Engineer: The target is a bacterial Trm112 family protein: MERVDPELVEILVCPKTRENVELASVEIVEKINQAISAKRIRNVDDQPVTEALQDGLIRDDGKIIYPIRDCIPVMLIGEGIPMDQLD

The starting antibody Fv is: VH: EVKLDETGGGLVQPGRPMKLSCVASGFPFNSATENWVRQSPEKGLEWVAQIYIDGDDPETYYSDSVKGRFTISRDDSKSSVYLQMNNLRAEDMGIYYCTSKFKYSYYWGQGTLVTVSA VL: DVVMTQTPLSLPVSLGDQASISCRSSQSLKNYNGNDMLHWYLQKPGQSPKLLIYKASTRASGVPDRFSGSGSGTDFTLKISRVEAEDLGVYFCSQTLDHPYTFGGGTKLEIK

Computed backbone of the complex, before any changes:
């Protein structure tokens, strides 16, 4: 399988708030990847995000997305990407 | 069966403090986000405060009307959330509800009445 | 702050009627994943609010299918296809997109 297991997504939560996460839409992943390629994206640790996302896990409130790379969710507080950077 | 039981309301003079408590059961409290919401005839339902986790540096939020006066806290070992209310004003009067968000459910307690005498 | 405006303020009905309640927000309630962070509650007399619909259109567990939610962005509607006596009370919309979370002023569903 080239994508993350949907059953795994159902049990994952935000590492900071424990709120549910869900798989981000294709549209949102494309928007983030466009902004990444334009060098406009930093993570919570204030590090540039330079690698495009395969997928993302967006928190239920929509405010933060966690990357999925090589079908592995990166569920670390500092790797979260604030979504308000897309404006 | 989910249950949220608020206590600590009553009559208080303006400028005085009061502490509300809420005890939860019937769901994983340590995986839920906790809020206080109040209801008055004049203003309807008003969100007051939110706390996401127990711990050393919990993420908390307050309405502007209570910032600096109210403090939300939680103790997951007791499945409890608290609201310390300082310098109470007449506009703080109302029924105070404890609410919990767990997954896609929003649970509400029965409320506790806070009356601030003139 | 996001202002939530409900109409009508009072909705008199006969049992068996269809009822429709509107909620409008001062800004879009769509989060970045495209979900509308708009929820509907019913407060029956003497009780606390109880969730009916979350994210605009999804019924909460145990809510009868005569309740449906629709709308997107800034305009939302709750419909009751055939009103029963147990449906009487005050309906509130609420948003959880941004702090402070805010509520509509309520719509009282009552017998004509």
């Amino acid at each position: 399988m080239e994508r993350v297991d949907p059953e795994l997504v159902e049990i994952l939560v935000c590492p900071k708030t424990r709120e549910n996460v869900e798989l981000a839409s294709v549209e949102i992943v494309e928007k983030i990847n466009q902004a990444i390629s334009a060098k406009r994206i930093r993570n919570v640790d204030d590090q540039p995000v330079t690698e495009a996302l395969q997928d993302g896990l967006i928190r239920d409130d929509g405010k933060i997305i966690y990357p999925i790379r090589d079908c592995i969710p990166v569920m670390l507080i500092g790797e979260g990407i604030p979504m308000d950077q897309l404006d | 069966e989910v249950k949220l039981d608020e206590t600590g309301g009553g009559l208080v003079q303006p400028g005085r403090p009061m502490k509300l408590s809420c005890v939860a059961s019937g769901f994983p409290f340590n995986s839920a986000t906790e809020n206080w919401v109040r209801q008055s005839p004049e203003k309807g339902l008003e969100w007051v405060a939110q706390i996401y986790i127990d711990g050393d540096d919990p993420e908390t939020y307050y309405s502007d009307s209570v910032k600096g006066r109210f403090t939300i806290s939680r103790d997951d070992s007791k499945s409890s959330v608290y609201l310390q209310m300082n310098n109470l004003r007449a506009e703080d009067m109302g029924i105070y509800y404890c609410t919990s968000k767990f997954k896609y459910s929003y649970y509400w307690g029965q409320g506790t009445l806070v009356t601030v005498s003139a | 702050d996001v202002v939530m405006t409900q109409t009508p303020l009072s909705l008199p009905v006969s049992l068996g009627d269809q009822a429709s309640i509107s909620c409008r927000s001062s800004q879009s309630l769509k989060n970045y994943n495209g979900n509308d962070m708009l929820h509907w509650y019913l407060q029956k007399p003497g009780q606390s609010p109880k969730l009916l619909i979350y994210k605009a259109s999804t019924r909460a567990s145990g809510v009868p299918d005569r309740f449906s939610g629709s709308g997107s962005g800034t305009d939302f509607t709750l419909k009751i296809s055939r009103v029963e006596a147990e449906d009487l009370g005050v309906y509130f919309c609420s948003q959880t997109l941004d702090h402070p979370y805010t509520f509509g002023g309520g719509t009282k569903l009552e017998i004509k």

Where do they meet?

Analyst: VH faces target Thr17 to Glu19 and Asp60, while VL faces Glu22, Asp60 to Lys63 and the C-terminal end. Structures and binding outcomes alike are computed, not measured. Numbering is sequential along each chain; binder residues carry VH or VL, and unprefixed residues are the target's. Each trial starts from the running best, which changes only when substitutions are kept.

Engineer: How does VH Asn30→Trp + VL Asn31→Lys + VL Leu97→Asp compare with the start? The asparagines hydrogen-bond to Arg18 and Asp60 respectively, and the leucine grazes Lys63.

Analyst: It probably underperforms. No reliable pose emerges, so contacts cannot explain why.

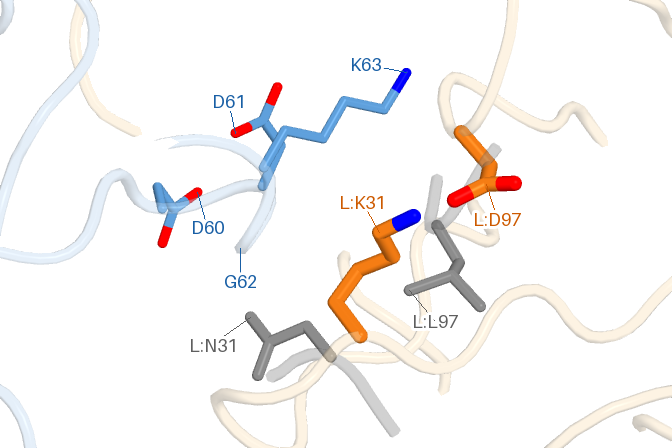
VL Asn31→Lys + VL Leu97→Asp near Asp60 and Lys63, with old side chains gray, new ones orange and target residues blue. Each close-up shows one of several predicted models, with close polar atoms joined by dashes; the text goes by what most predictions agree on, which may be fewer bonds.

Engineer: Would VH Lys103→Tyr + VH Tyr104→Leu + VL Met37→Phe change binding? Both VH residues brush Asn20, and the methionine rests against Asp60.

Analyst: Yes, predicted binding is much weaker. The binder's placement is uncertain, and no single substitution can be blamed.

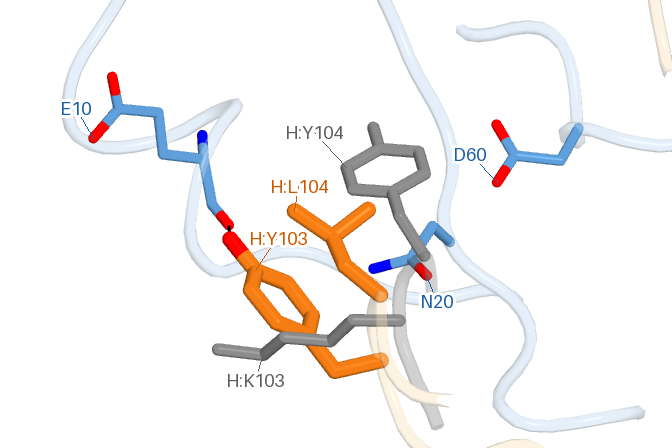
VH Lys103→Tyr + VH Tyr104→Leu near Glu10, Asn20 and Asp60.

Engineer: If VL Lys55→Tyr replaces a salt bridge to Asp60, which way does binding move?

Analyst: Sharply downward, most likely. There is no dependable pose, but the lost charge pairing is a plausible cause.

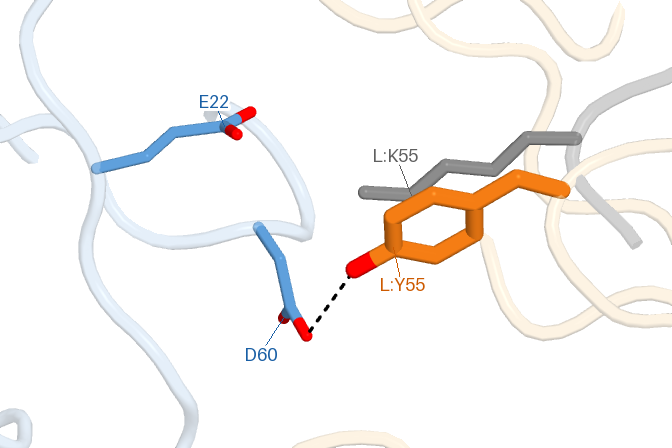
VL Lys55→Tyr near Glu22 and Asp60.

Engineer: Evaluate VL Asn35→His, where asparagine hydrogen-bonds to Glu22.

Analyst: It probably matches the running best and is not kept. Histidine preserves the bond and adds packing. Elsewhere, a salt bridge forms to Glu19 and one to Lys63 disappears, perhaps an even trade.

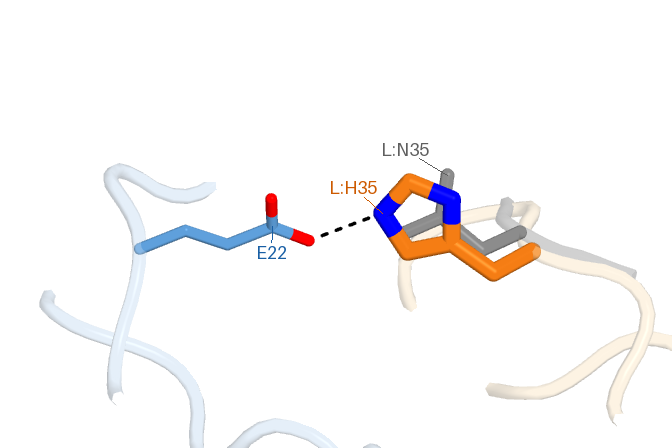
VL Asn35→His beside Glu22.

Engineer: Would VL Asn33→Met + VL Asn35→Tyr + VL Lys55→Tyr bind differently? Both asparagines hydrogen-bond to Glu22, and the lysine pairs with Asp60.

Analyst: Yes, far more weakly in the prediction, with no settled pose. Losing VL Lys55 could suffice, given its effect alone.

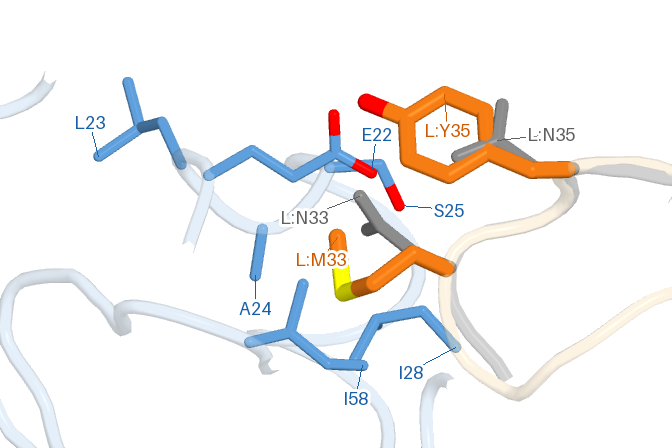
VL Asn33→Met + VL Asn35→Tyr, overlaid on the earlier pose near Glu22 and Ile58.

Engineer: Suppose we make VH Tyr52→Lys, where the ring lies against Thr17 and Glu19. Where does binding go?

Analyst: Strongly upward, most likely, and this is kept. Lysine retains the packing and forms salt bridges with Glu19 and Asp61, which apparently outweigh repulsion from nearby Arg59. VH Asp57 also gains a bridge to Lys16.

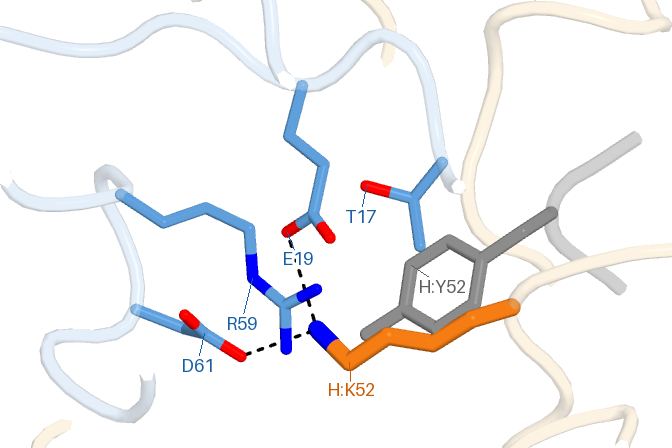
VH Tyr52→Lys among Thr17, Glu19, Arg59 and Asp61.

Engineer: Assess VH Asn30→Asp + VH Lys103→Arg + VH Tyr104→Arg. The asparagine skims Thr17 and Arg18, the lysine brushes Asn20, and the tyrosine hydrogen-bonds to Asn20.

Analyst: It probably outperforms the running best, and all three are kept. VH Asp30 makes a backbone hydrogen bond to Arg18, and both arginines form salt bridges with Glu10. Their long, positive side chains plausibly help by reaching that acid, though no contribution is isolated.

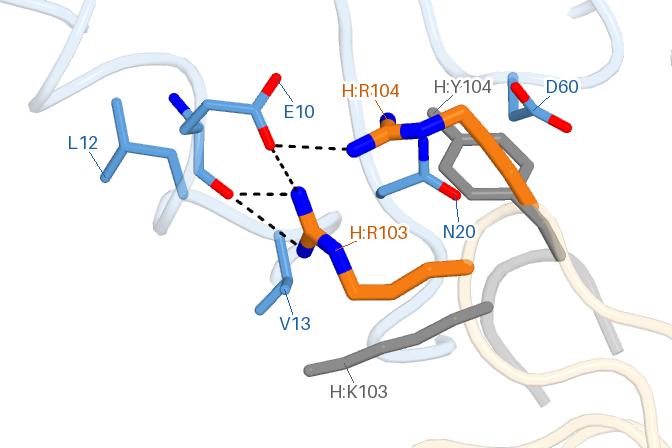
VH Lys103→Arg + VH Tyr104→Arg near Glu10 and Asn20.

Engineer: Does VH Lys101→Asn + VH Arg103→Thr + VL Lys55→Arg alter binding? Both lysines pair with Asp60, the VL one also with Glu22, and the arginine with Glu10.

Analyst: Yes, it is expected to be much weaker. No trustworthy pose results, but removing two positive charges that face acids may be responsible.

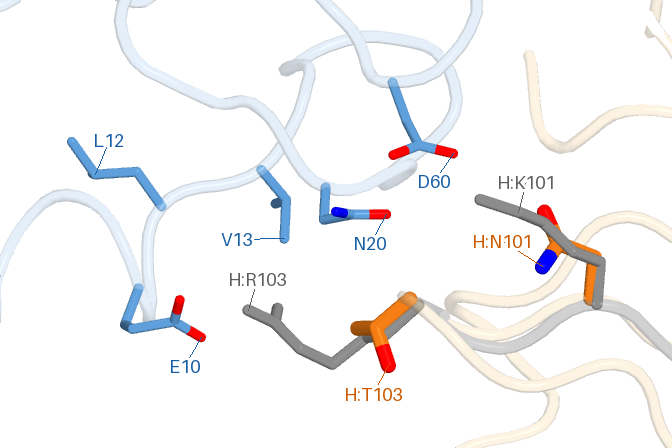
VH Lys101→Asn + VH Arg103→Thr, overlaid on the earlier pose near Glu10 and Asp60.

Engineer: Which way would VH Lys52→Tyr + VH Phe102→Tyr + VL Asn31→Val move binding? The lysine bridges Glu19 and Asp61, the phenylalanine has no stable contact, and the asparagine touches Gly62.

Analyst: Far downward, most likely. Valine fits against Asp61 and Gly62, but VH Tyr52 touches only Thr17. The lost salt bridges are the likeliest cause.

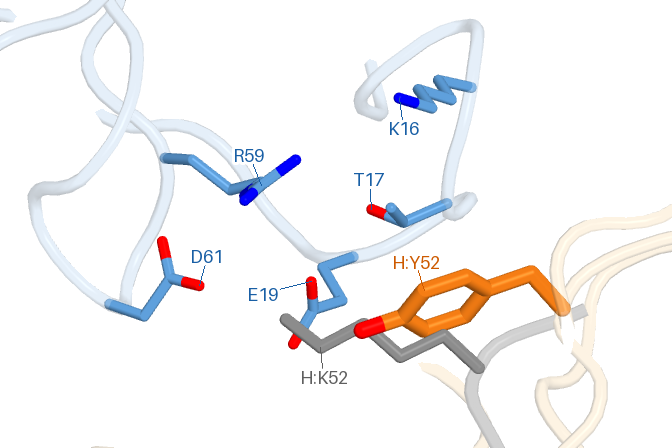
VH Lys52→Tyr near Thr17, Glu19 and Asp61.

Engineer: Evaluate VH Lys52→Tyr + VH Arg103→Lys + VH Arg104→Tyr, replacing the partners of Glu19, Asp61 and Glu10.

Analyst: It probably falls far below the running best. The restored residues contact Thr17, Glu19 and Asn20 without salt bridges, suggesting that their packing cannot replace charge pairing.

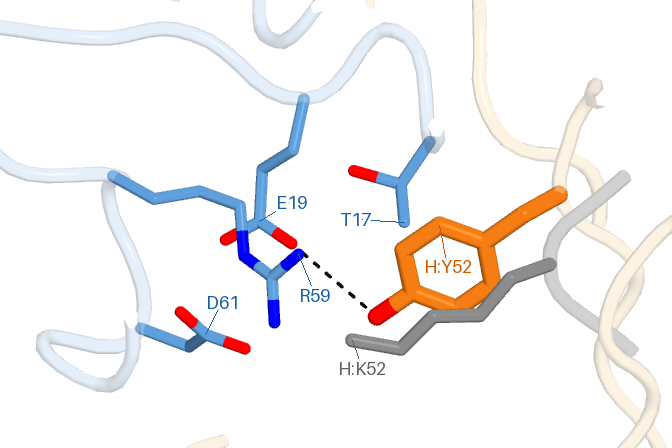
VH Lys52→Tyr beside Thr17, Glu19, Arg59 and Asp61.

Engineer: Would VH Ser31→His + VL Asn33→Leu + VL Leu97→Ile make a difference? The serine touches Arg18, the asparagine hydrogen-bonds to Glu22 and the Leu23 and Ser25 backbones, and the leucine's backbone bonds to Lys63.

Analyst: Yes, modelled binding is far weaker, with the pose unresolved. Leucine cannot reproduce the side-chain hydrogen bonds of VL Asn33, which may contribute.

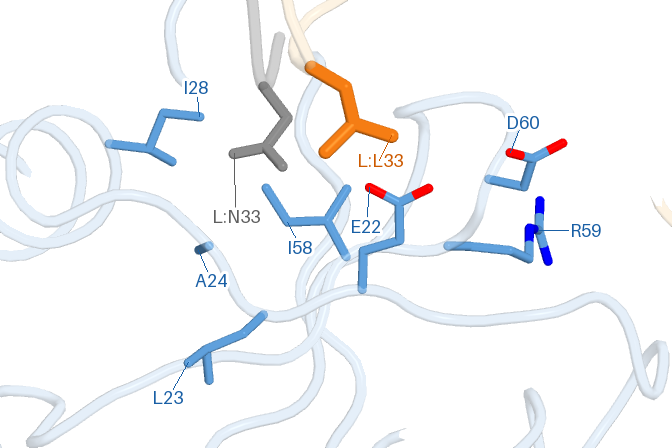
VL Asn33→Leu near Glu22, Leu23 and Ile58.

Engineer: Imagine VH Asp57→Asn + VH Lys101→Glu + VL Asn35→Arg, at residues engaging Lys16, Asp60 and Glu22 respectively. Where does binding head?

Analyst: Steeply downward, most likely. Arginine pairs with Glu22, but both VH positions lose their salt bridges, and Asp60 may repel the new glutamate.

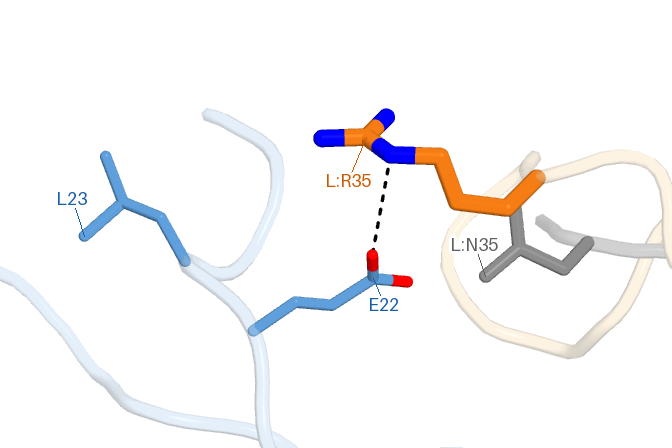
VL Asn35→Arg near Glu22 and Leu23.

Engineer: How does VH Ser31→Gly + VH Arg104→Tyr + VL Tyr32→Pro fare? The serine meets Arg18, the arginine pairs with Glu10, and the tyrosine lies against Met83 and Asp84 while hydrogen-bonding to Asp87.

Analyst: It probably underperforms. Glycine hardly reaches Arg18, the new tyrosine rests on Asn20, and proline touches only Gly62. Losing both Glu10 bridges and those C-terminal contacts could explain it.

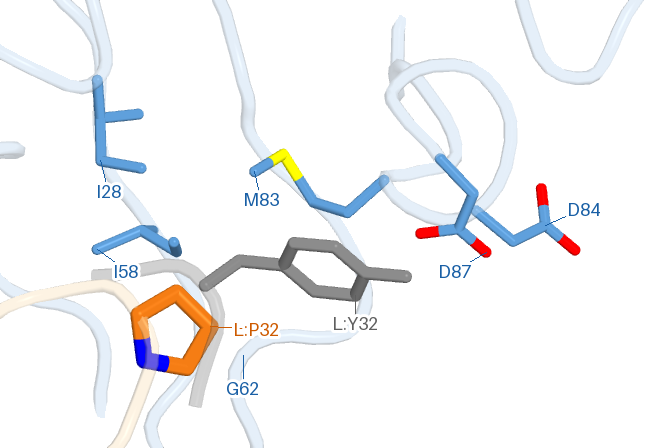
VL Tyr32→Pro near Gly62, Met83 and Asp87.

Engineer: Would VH Asp30→Tyr + VL Tyr32→Phe + VL Tyr54→Arg bind differently? These hydrogen-bond to Arg18, Asp87 and Asp60 respectively, the last from the framework.

Analyst: Yes, much more weakly, by prediction. VH Tyr30 leans on Arg18, VL Phe32 shifts toward Ile58 and Asp60 to Gly62, and VL Arg54 finds no steady partner. The two lost VL hydroxyls may matter, and added positive charge is no guarantee.

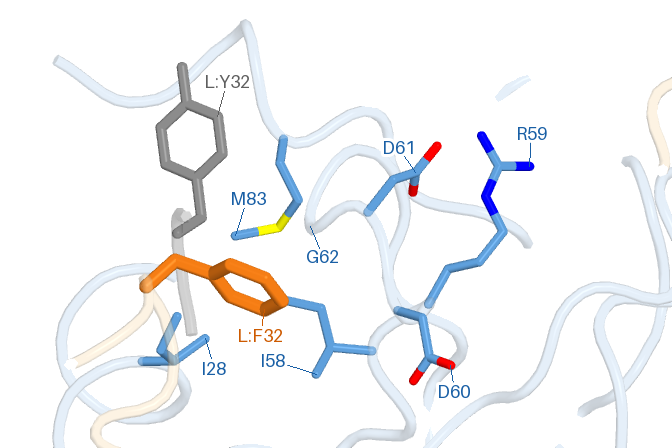
VL Tyr32→Phe near Ile58, Asp60, Gly62 and Met83.

Engineer: If the running best acquires VH Phe102→Tyr + VL Asn31→Ile + VL Asn35→His, where does binding move? The phenylalanine lacks a steady partner, while the asparagines contact Gly62 and Glu22 respectively.

Analyst: Upward, most likely, and all three are kept. VH Tyr102 stays unengaged, isoleucine covers Asp61 and Gly62, and histidine bonds to and presses against Glu22. VL Tyr32 gains contact with Ile28 and Leu86. Better VL packing may be the reason, even though VH Lys52 loses its Asp61 bridge.

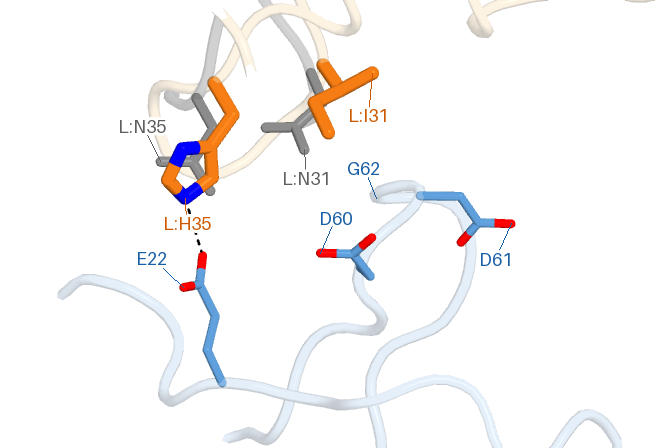
VL Asn31→Ile + VL Asn35→His near Glu22, Asp61 and Gly62.

Engineer: Assess VH Lys101→Asp + VH Arg103→Glu + VL Ile31→Thr. The first two pair with Asp60 and Glu10, and the isoleucine covers Asp61 and Gly62.

Analyst: It probably underperforms by a wide margin. Those salt bridges vanish, as does that of VH Arg104, and threonine makes only glancing contact. Acids facing acids likely repel.

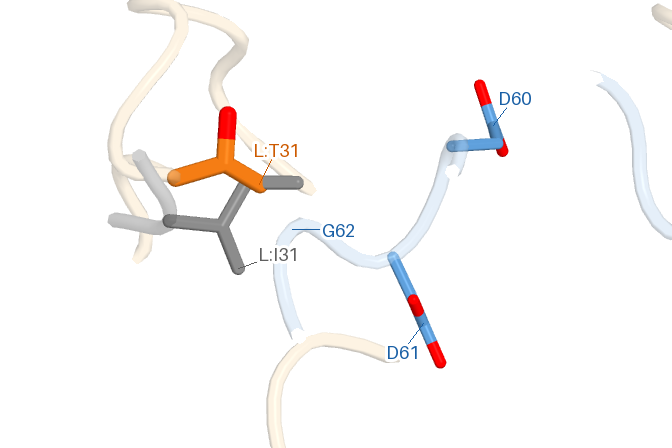
VL Ile31→Thr near Asp60, Asp61 and Gly62.

Engineer: Would VL Ile31→Tyr alone, at that same Asp61 and Gly62 contact, change binding?

Analyst: Yes, computed binding is far weaker. No convincing pose appears; the ring may be too bulky for this spot.

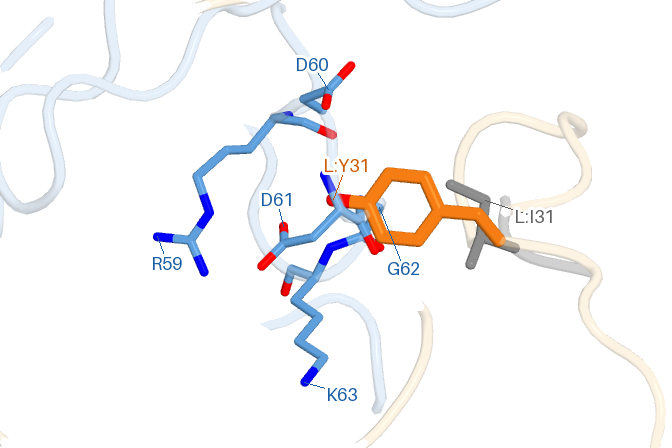
VL Ile31→Tyr, overlaid on the earlier pose near Arg59 to Lys63.

Engineer: Which direction follows VH Ile53→Tyr + VH Arg104→Phe + VL Ile31→Asn? The first lies against Thr17 and Arg18, the second pairs with Glu10, and the third covers Asp61 and Gly62.

Analyst: Sharply downward, most likely. Tyrosine adds a hydrogen bond to Arg18, but phenylalanine settles on Asn20, asparagine only skims Asp60, and both Glu10 bridges disappear. The losses apparently dominate.

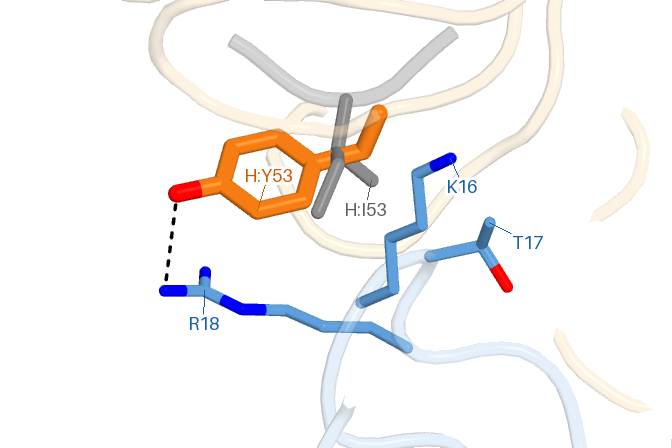
VH Ile53→Tyr near Lys16, Thr17 and Arg18.

Engineer: Which design is best overall?

Analyst: The one carrying VH Asp30, VH Lys52, VH Tyr102, VH Arg103, VH Arg104, VL Ile31 and VL His35. It has a confidently modelled interface and is predicted to bind far better than the start: VH: EVKLDETGGGLVQPGRPMKLSCVASGFPFDSATENWVRQSPEKGLEWVAQIKIDGDDPETYYSDSVKGRFTISRDDSKSSVYLQMNNLRAEDMGIYYCTSKYRRSYYWGQGTLVTVSA VL: DVVMTQTPLSLPVSLGDQASISCRSSQSLKIYNGHDMLHWYLQKPGQSPKLLIYKASTRASGVPDRFSGSGSGTDFTLKISRVEAEDLGVYFCSQTLDHPYTFGGGTKLEIK

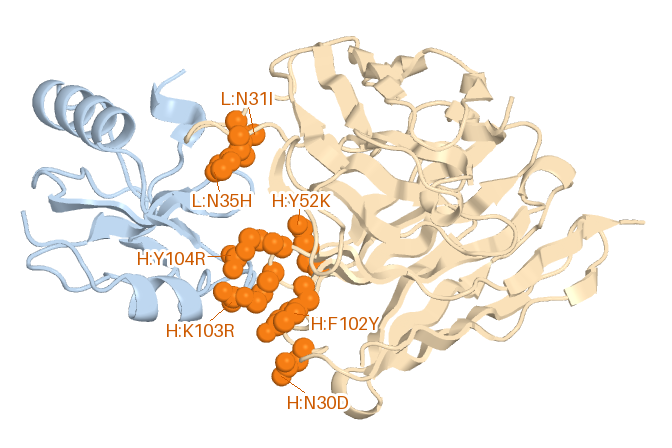
The final complex, with target pale blue, binder pale orange and changed side chains as orange spheres.

Engineer: What does this target want from a binder?

Analyst: The predictions favor positive side chains placed against its acids: VH Arg103 and VH Arg104 at Glu10, and VH Lys101 and VL Lys55 at Asp60. VH Lys52 is strongly favored over tyrosine, although its salt bridges are not among the final design's main contacts.

They also favor hydrogen-bond donors, with VL Asn33 and VL His35 (or asparagine) at Glu22, VL Tyr54 at Asp60 and VL Tyr32 at Asp87. Packing comes from that last ring against Ile28, Met83 and Leu86, from VL Ile31 against Asp61 and Gly62, and from VH Ile53 against Thr17 and Arg18.

They disfavor tyrosine in place of VL Lys55 or VL Ile31. Less certainly, since the evidence comes from combined substitutions, they disfavor neutralizing or reversing the charges facing Glu10 and Asp60, or stripping VL of its hydrogen-bonding groups.